# Mutating a helical minibinder against a bacterial DUF1018 protein

A tyrosine, able both to pack against a partner and to hydrogen-bond with it, is the most distinctive residue of this site on a bacterial DUF1018 domain-containing protein. The surrounding helices mix hydrophobic side chains with charged ones, mostly basic. The starting design is a helical minibinder of 93 residues.

Target sequence, possibly one domain of the protein: MLDQKKLAVIHIVKKELGISDEEYRATLEKIAGVRSARELDNQGFQRLMRYFAGSRHYRQSLTGITFRQKMYIKHLLADLAWDATHYLNFLKKYYKTSEQGTLSRKEAGKVIESLKHILAGHEKQGGQGQQ

Starting design: QIENFIEIAFESYEEVEKAFSKAPASPEIKEAFEQLERKFEELQFVIEEIRKNADNPEIAAELLEELEERAVNFYLHNENLLALIEEYIEKNQ

This is the structural model for those sequences.
Amino acid sequence: MLDQKKLAVIHIVKKELGISDEEYRATLEKIAGVRSARELDNQGFQRLMRYFAGSRHYRQSLTGITFRQKMYIKHLLADLAWDATHYLNFLKKYYKTSEQGTLSRKEAGKVIESLKHILAGHEKQGGQGQQ
Amino acid sequence: QIENFIEIAFESYEEVEKAFSKAPASPEIKEAFEQLERKFEELQFVIEEIRKNADNPEIAAELLEELEERAVNFYLHNENLLALIEEYIEKNQ
């Protein structure tokens, strides 16, 4: 019988991966022969997590712009005082995309370097680039 | 809720470390472990960014969404690595 923490883990992971209730129920039956997560034992839980780790939803999250790159970009944009429109125009002009999520890992690295150079040499609006 | 999930993910990481003490690493396991270390760094980076932006609730809320994504990614990688190590141990017993 699964404890409440592991039940919560299943719900968070299922939500984050965007797995439908129909696919989820089919998976429970296939992997562990059960109708609900409450009926899983610890081995069933591990098999479910391994299924989630091998799923196409998860693997697709590994190929593009990384979370760390997204975070660096967020901080650089805040330091530059660029709004979303300015950033999207930048992406359209130099990367032919209207969405940051479509960038490859390599392209996102180049975006970061560009923003760093603009920030370092560019004392706009803030005018506080002393020292 | 997310804090409890992160604790569970760190418990799984401790299991990975214990499992390594029982088995020589294959090239596949070594690579997966290096990826795990990078994912751990990504998770810690998210946590620090949230702290830096605690004064802006709108930005902090966006970062909390990213925290959930990074935590799930880290946890699933831990579970996948445990499966690889278990397979390796069974083959080499």

All structures and outcomes here are computed predictions, and none is a laboratory measurement.

The binder's third helix supplies most of the starting interface. Its Val72, Tyr75 and Leu76 cover a hydrophobic patch that includes target Val9, Ile12, Val13, Leu17, Met49, Phe52, Ala53 and Tyr58, while its glutamates pair with target Lys15, Arg50 and Lys74. The first helix adds Phe5 and Ile8, and the second reaches target Phe67. Each round mutates the working design, meaning the best so far, and is compared with it.

## Round 1: Val72 to Glu

Mutating binder Val72 to Glu is predicted to diminish binding severely. The valine rests against target Ile12, Val13 and Glu16, whereas the mutant cannot be placed reliably on the target. A carboxylate here would probably lose water against hydrophobic side chains while also facing the like charge of Glu16. The starting design remains the working design.

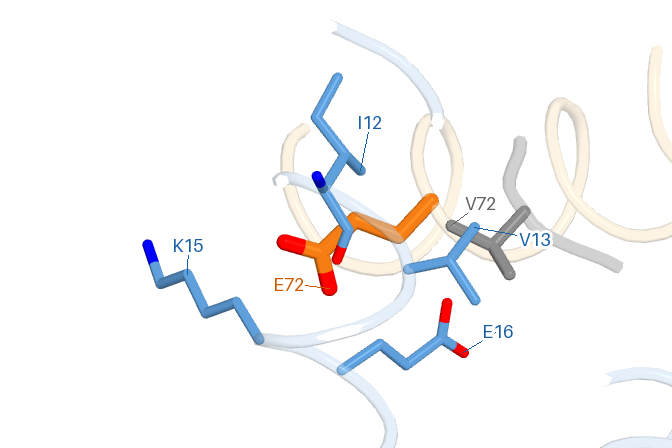
Binder Val72 to Glu near target Ile12, Val13, Lys15 and Glu16, with the old side chain gray, the new one orange and target residues blue. In every panel, a dashed line is a polar contact in that particular model; some don't hold up in repeat predictions, and the text doesn't count them.

## Round 2: Glu66 to Leu and Glu86 to Ser

With Glu66 to Leu and Glu86 to Ser, the binder underperforms in silico by a wide margin. Glu66 lies against target Phe67 and Met71, and Glu86 forms a salt bridge with target Arg50. The mutant's position is too uncertain to assign new contacts. Removing acids from a binder that faces a basic surface may be costly, but the mutations cannot be judged separately. Both are dropped.

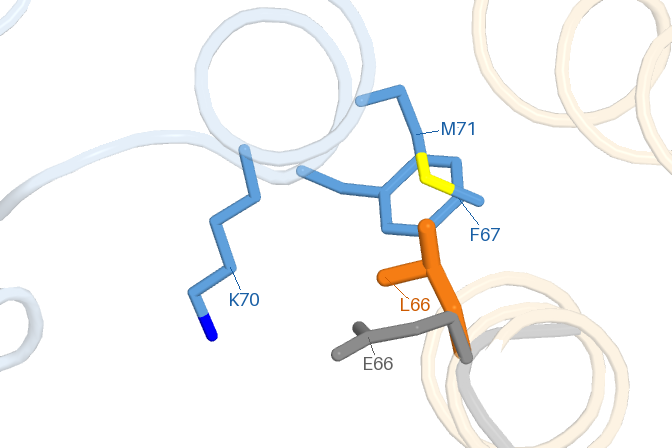
Binder Glu66 to Leu beside target Phe67, Lys70 and Met71, with the variant superimposed on the earlier design's pose.

## Round 3: Glu42 to Thr

Glu42 to Thr, in the binder's second helix, is expected to enhance affinity. The glutamate only grazes target Phe67, and the threonine makes no lasting contact. Farther away, binder Glu7 gains a salt bridge with target Lys5. The local contacts do not explain the gain, which may reflect a small shift in how the binder sits. Thr42 enters the working design.

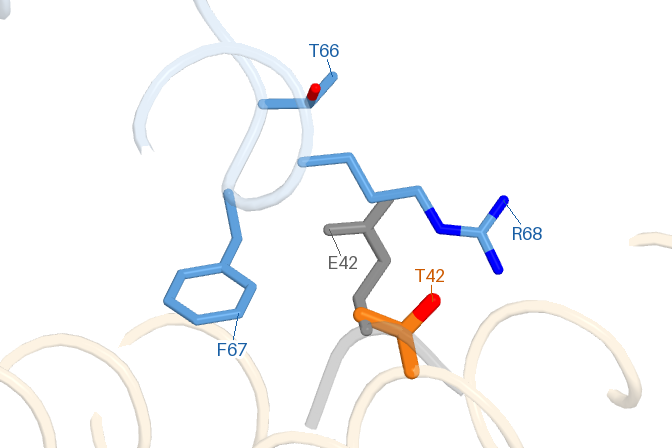
Binder Glu42 to Thr, with target Thr66, Phe67 and Arg68.

## Round 4: Glu68 to Arg and Ala83 to Glu

Combining Glu68 to Arg with Ala83 to Glu is predicted to be highly damaging. Binder Glu68 bridges to target Lys15 while lying against the like-charged Glu16; the arginine gives up these contacts and leans on target Ile12. Glu83, like the alanine before it, touches target Arg50 without forming a salt bridge.

Binder Glu69 now meets target Glu16, and hydrogen bonds disappear from binder Glu79 to target Gln46 and from binder Asn80 to the backbone of target Ala53. A positive charge near Lys15 could be unsettling the helix, though Glu83 may also contribute. Neither mutation is kept.

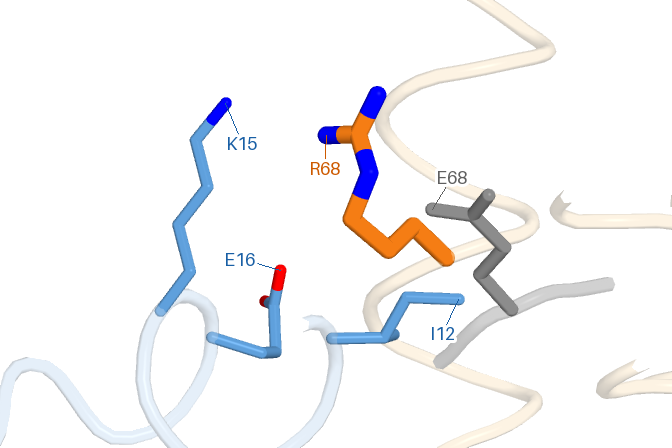
Binder Glu68 to Arg, with target Ile12, Lys15 and Glu16.

## Round 5: Asn73 to Ile

Asn73 to Ile is expected to reduce affinity. The backbone of binder Asn73 hydrogen-bonds to target Tyr58. Isoleucine instead packs against Tyr58 and target Ser61, and binder His77 takes up a hydrogen bond to the tyrosine. Meanwhile, binder Asn4 and Glu7 lose target Lys5, and binder Val72 loses target Ile12. The hydrophobic side chain seems to gain local packing at the expense of the wider fit, so Asn73 stays.

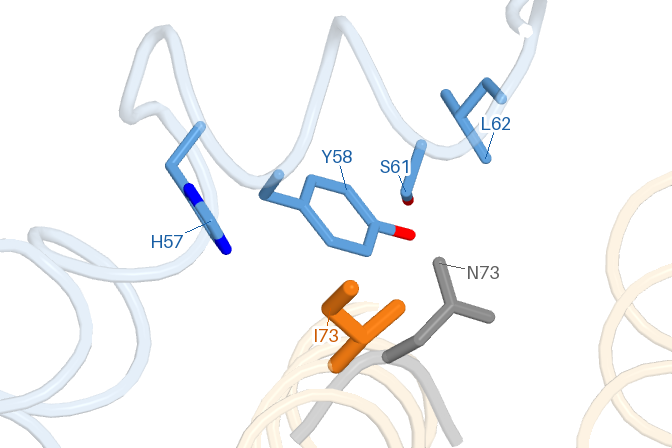
Binder Asn73 to Ile, with target His57, Tyr58, Ser61 and Leu62.

## Round 6: Glu65 to Ala

Glu65 to Ala is predicted to be tolerated. Neither side chain at this binder position engages the target consistently, which fits the neutral result. The hydrogen bond between binder Glu79 and target Gln46 lapses without evident cost. The working design is unchanged.

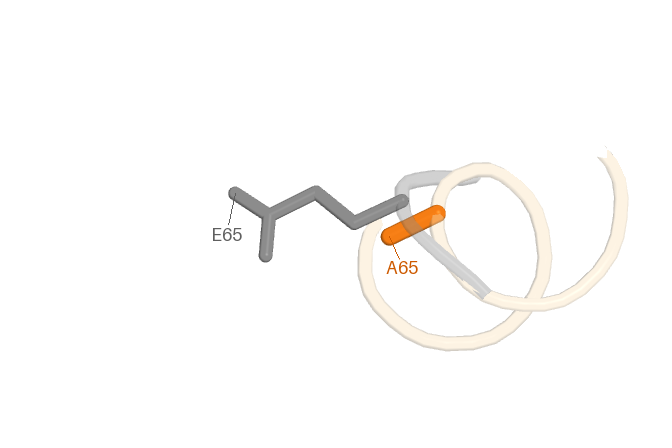
Binder Glu65 to Ala, with no target residue near enough to draw.

## Round 7: Asn4 to Trp and Leu76 to Met

Asn4 to Trp together with Leu76 to Met leaves predicted binding about level. The tryptophan keeps the contact with target Lys5 and extends to target Gln4. The methionine still covers target Phe52, Ala53 and Tyr58 but trades Leu17 for Val13, while binder Val72 picks up Leu17. Binder Glu79 again loses its bond to target Gln46. The patch appears to accept another flexible hydrophobic residue, although opposing effects could cancel. The pair is not adopted.

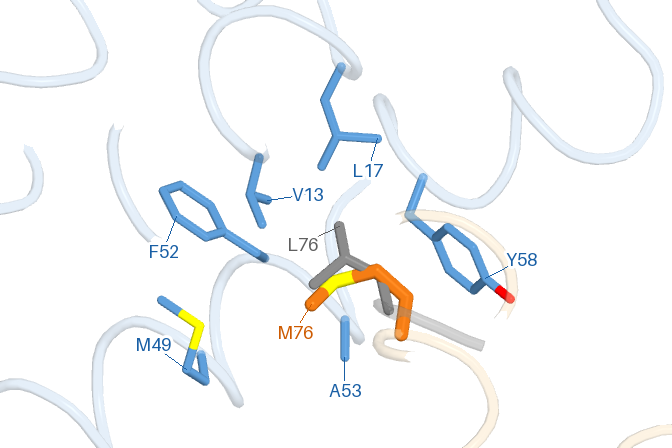
Binder Leu76 to Met among target Val13, Leu17, Met49, Phe52, Ala53 and Tyr58.

## Round 8: Asn4 to Ala and Glu79 to Val

The binder carrying Asn4 to Ala and Glu79 to Val outperforms the working design in silico. Ala4 touches target Lys5 just as the asparagine does. Glu79 lies on target Met49, with a hydrogen bond to Gln46 and a salt bridge to Arg50; valine gives up the polar interactions and packs against Met49, Arg50 and Ala53.

A compact nonpolar group plausibly suits this extension of the hydrophobic patch, including the aliphatic stem of Arg50. Alanine may also stabilize the first helix, so the credit cannot be assigned to either alone. Both join Thr42 in the working design.

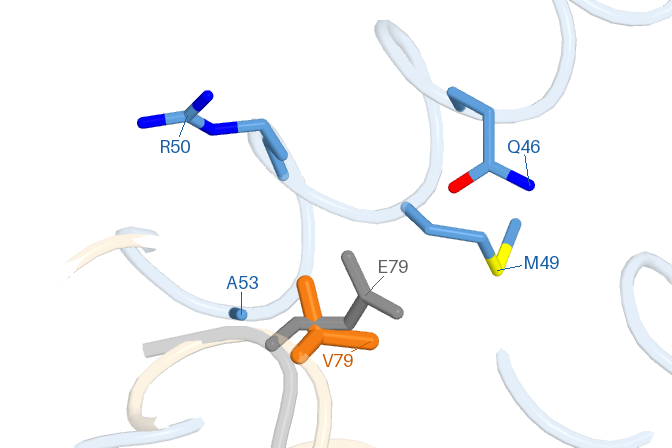
Binder Glu79 to Val, with target Gln46, Met49, Arg50 and Ala53.

## Round 9: Asn73 to Tyr

Asn73 to Tyr is expected to hurt binding. Like isoleucine, the new tyrosine packs on target Tyr58 and Ser61, and the binder's backbone hydrogen bond from this position is lost. Binder Leu76 gains target Val13, which does not compensate. Both results suggest that a bulkier, less polar residue disturbs the approach to Tyr58. Asn73 is retained.

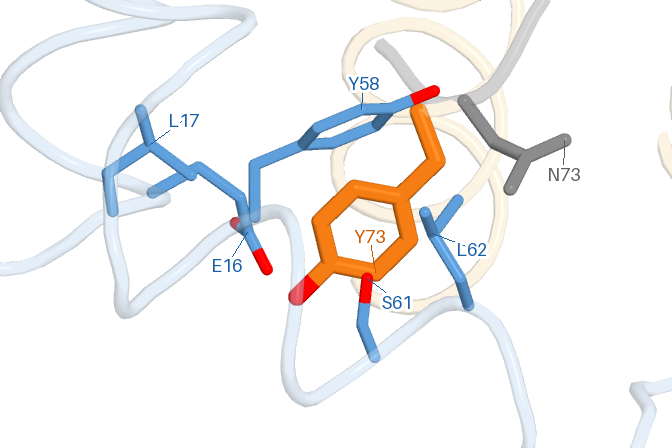
Binder Asn73 to Tyr, with target Glu16, Leu17, Tyr58, Ser61 and Leu62.

## Round 10: Tyr75 to Phe

Tyr75 to Phe makes little difference in silico. Either ring sits against target Val9 and Met49, and binder Leu76 adds a contact with target Val13. The ring appears to do the work, with the hydroxyl dispensable. The working design keeps Tyr75.

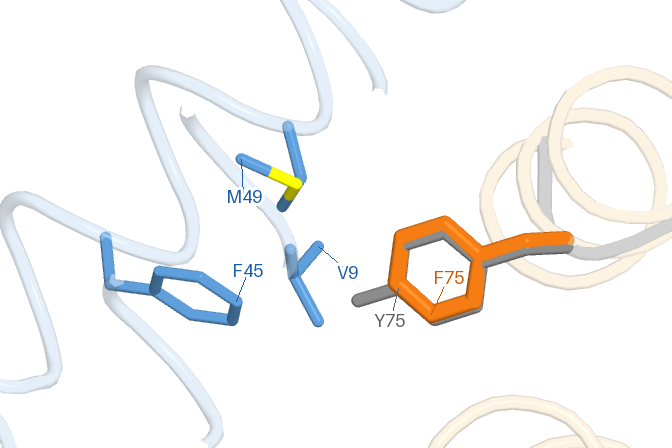
Binder Tyr75 to Phe, with target Val9, Phe45 and Met49.

## Round 11: Gln1 to Ser and Tyr75 to Phe

Pairing Gln1 to Ser with Tyr75 to Phe is not expected to change affinity appreciably. The binder's first residue only brushes target Ala8 and Ile12 in either form, and Phe75 and Leu76 behave as in the previous round. Since Phe75 alone is neutral, the terminal side chain seems to matter little. Neither is carried forward.

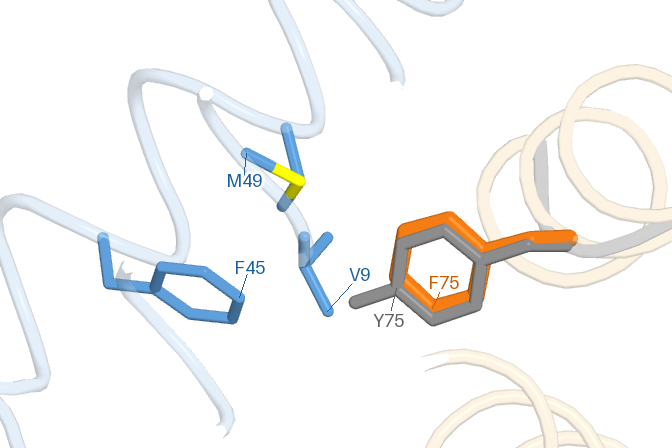
Binder Tyr75 to Phe in the double mutant, with target Val9, Phe45 and Met49.

## Round 12: Glu68 to Gln

Glu68 to Gln is predicted to be neutral. Glutamine keeps the contact with target Ile12 but loses the salt bridge to Lys15, along with the packing and charge conflict at Glu16. The lost attraction and relieved repulsion may balance. Losing this salt bridge is therefore unlikely to explain the large drop in round 4 by itself. Glu68 stays.

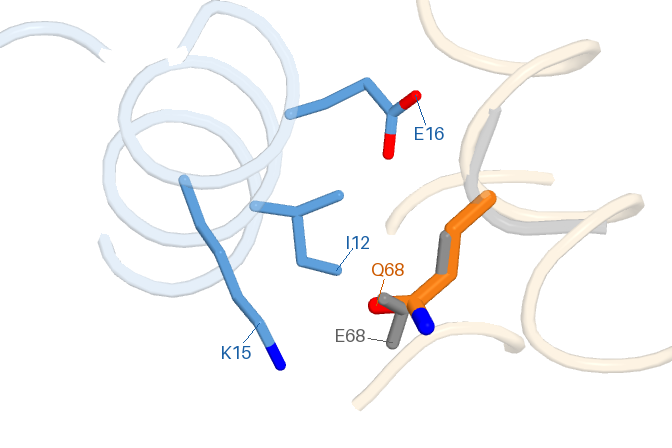
Binder Glu68 to Gln, with target Ile12, Lys15 and Glu16.

## Round 13: His77 to Phe and Ala83 to Gln

His77 to Phe with Ala83 to Gln performs on a par with the working design in silico. Binder His77 barely reaches target Tyr58, and the mutant hydrogen-bonds to it through the backbone of Phe77 rather than using the new ring. Position 83 remains in marginal contact with target Arg50. Both side chains appear peripheral, and neither mutation is adopted.

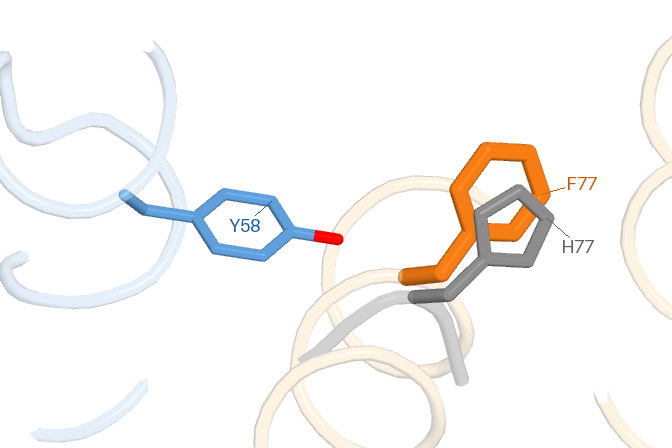
Binder His77 to Phe beside target Tyr58.

## Round 14: Ala83 to Gln

On its own, Ala83 to Gln is expected neither to help nor to hurt. The longer side chain still only skims target Arg50. Binder Leu76 gains target Val13, a contact that has come and gone without tracking the outcome. Ala83 is retained.

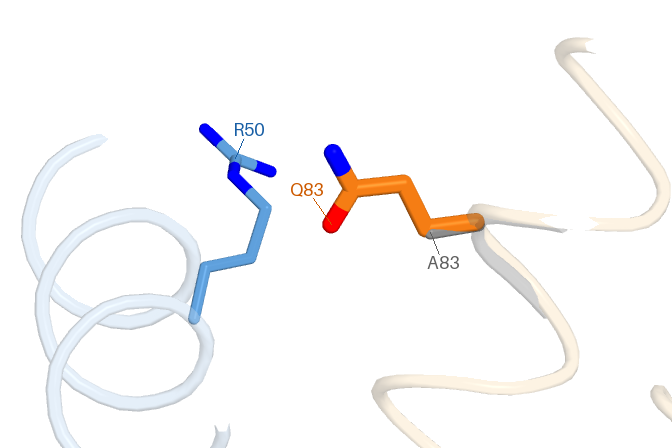
Binder Ala83 to Gln beside target Arg50.

## Round 15: Glu65 to Ala and His77 to Phe

The combination of Glu65 to Ala and His77 to Phe is predicted to be tolerated. Position 65 stays clear of the target, Phe77 repeats its backbone bond to target Tyr58, and binder Glu68 slips off target Ile12. These minor rearrangements agree with the earlier neutral results at both positions, and the working design stands.

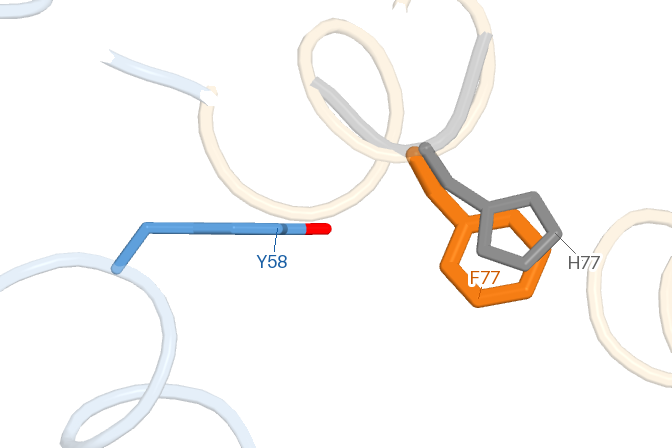
Binder His77 to Phe, made alongside Glu65 to Ala, next to target Tyr58.

## Round 16: Leu63 to Tyr

Predicted affinity holds steady with Leu63 to Tyr. The leucine lightly touches target Phe67, while the tyrosine finds no stable partner. Nearby, binder Glu66 gains a salt bridge with target Arg68 and binder Glu69 bonds to the backbone of target Phe67, but binder Arg70 approaches the like-charged target Arg105. These changes may offset one another. Leu63 stays.

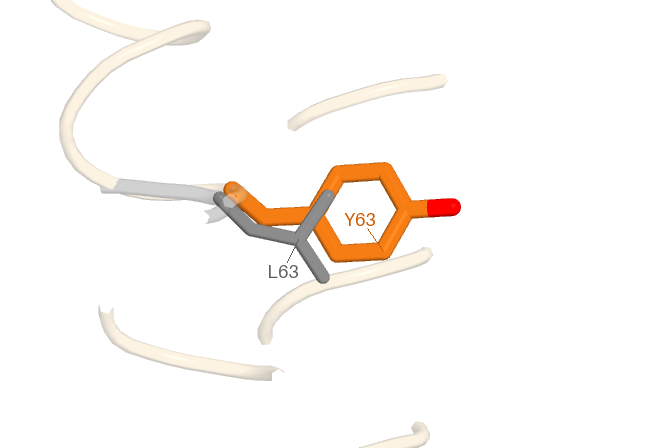
Binder Leu63 to Tyr, with the old binder superimposed on the new pose and no target residue near enough to draw.

## Round 17: Asn73 to Asp and Asn80 to Gly

Asn73 to Asp plus Asn80 to Gly is expected to leave affinity much as it is. Aspartate preserves the backbone hydrogen bond to target Tyr58 and also bonds to it through its side chain. Glycine gives up the bond to the backbone of target Ala53 and most of the packing there, while binder Leu76 gains target Val13. The result fits a preference for a small polar residue at 73, though a gain there could mask a loss at 80. The pair is not kept.

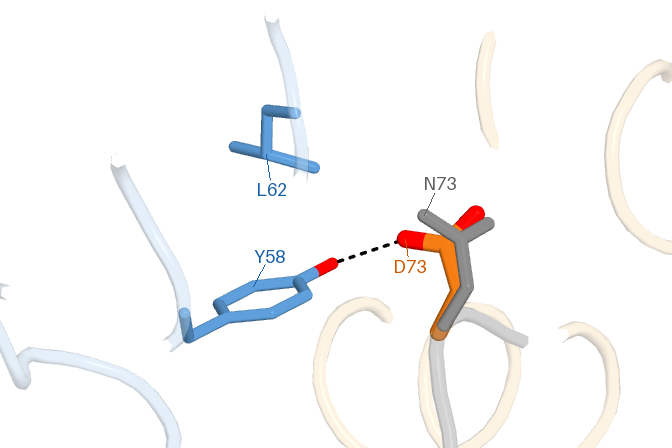
Binder Asn73 to Asp, with target Tyr58 and Leu62.

## Round 18: Val72 to Ile and Val79 to Thr

Val72 to Ile combined with Val79 to Thr is predicted to diminish binding sharply. Ile72 still meets target Ile12, Val13 and Glu16, and Thr79 still meets target Met49, Arg50 and Ala53. Only the packing of binder Asn80 on Ala53 is lost, so the contacts scarcely explain a drop this large. The extra carbon at 72 may crowd a close fit, or the hydroxyl at 79 may be poorly accommodated on a nonpolar surface. Both valines remain.

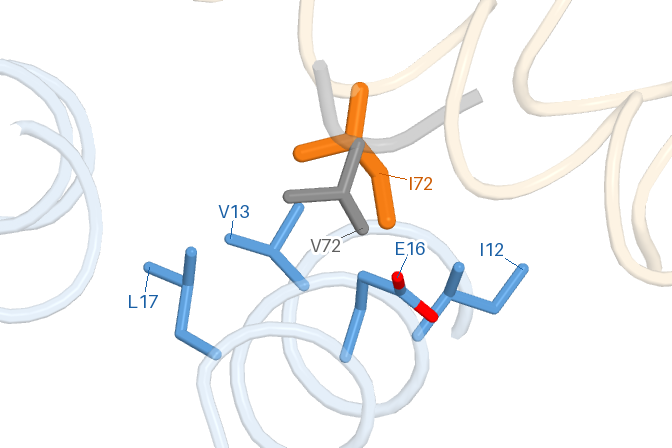
Binder Val72 to Ile, with target Ile12, Val13, Glu16 and Leu17.

## The final design

The best design is that of round 8, carrying Asn4 to Ala, Glu42 to Thr and Glu79 to Val. It far outperforms the starting design in silico, and its interface is modelled with confidence.

Final sequence: QIEAFIEIAFESYEEVEKAFSKAPASPEIKEAFEQLERKFETLQFVIEEIRKNADNPEIAAELLEELEERAVNFYLHNVNLLALIEEYIEKNQ

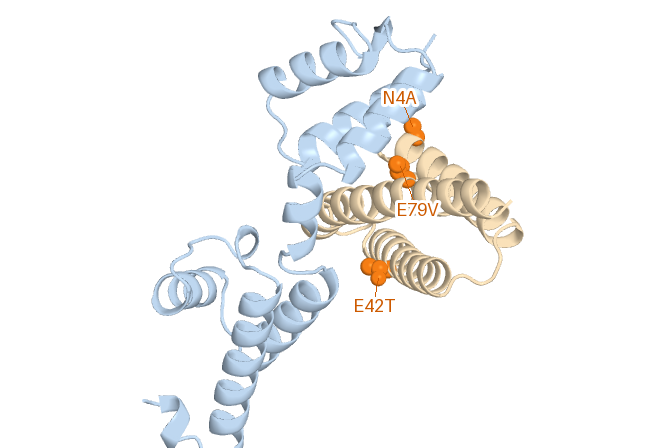
The final complex, with the target pale blue, the binder pale orange and side chains that differ from the start as orange spheres.

## What the predictions favor

The predictions favor a hydrophobic stripe along the binder's third helix. It consists of valine at 72 against target Ile12 and Val13, an aromatic ring at 75 against Val9 and Met49, leucine or perhaps methionine at 76 against Phe52, Ala53 and Tyr58, and valine at 79 against Met49, Arg50 and Ala53. Binder Phe5 and Ile8 extend this surface, and binder Phe45 and Val46 cover target Phe67, though none of these is tested by mutation.

At the rim, the models favor a small polar residue at binder position 73 that preserves the backbone bond to target Tyr58, and threonine over glutamate at 42. Binder glutamates 7, 62, 66, 68 and 69 pair with target lysines, although 68 also accepts glutamine. Binder positions 1, 63, 65, 77 and 83 tolerate some substitutions without predicted gain.

The changes to avoid are an acid at 72 and a bulky hydrophobic residue at 73. Three pairs are also strongly disfavored, with the responsible member unresolved: Leu66 with Ser86, Arg68 with Glu83, and Ile72 with Thr79.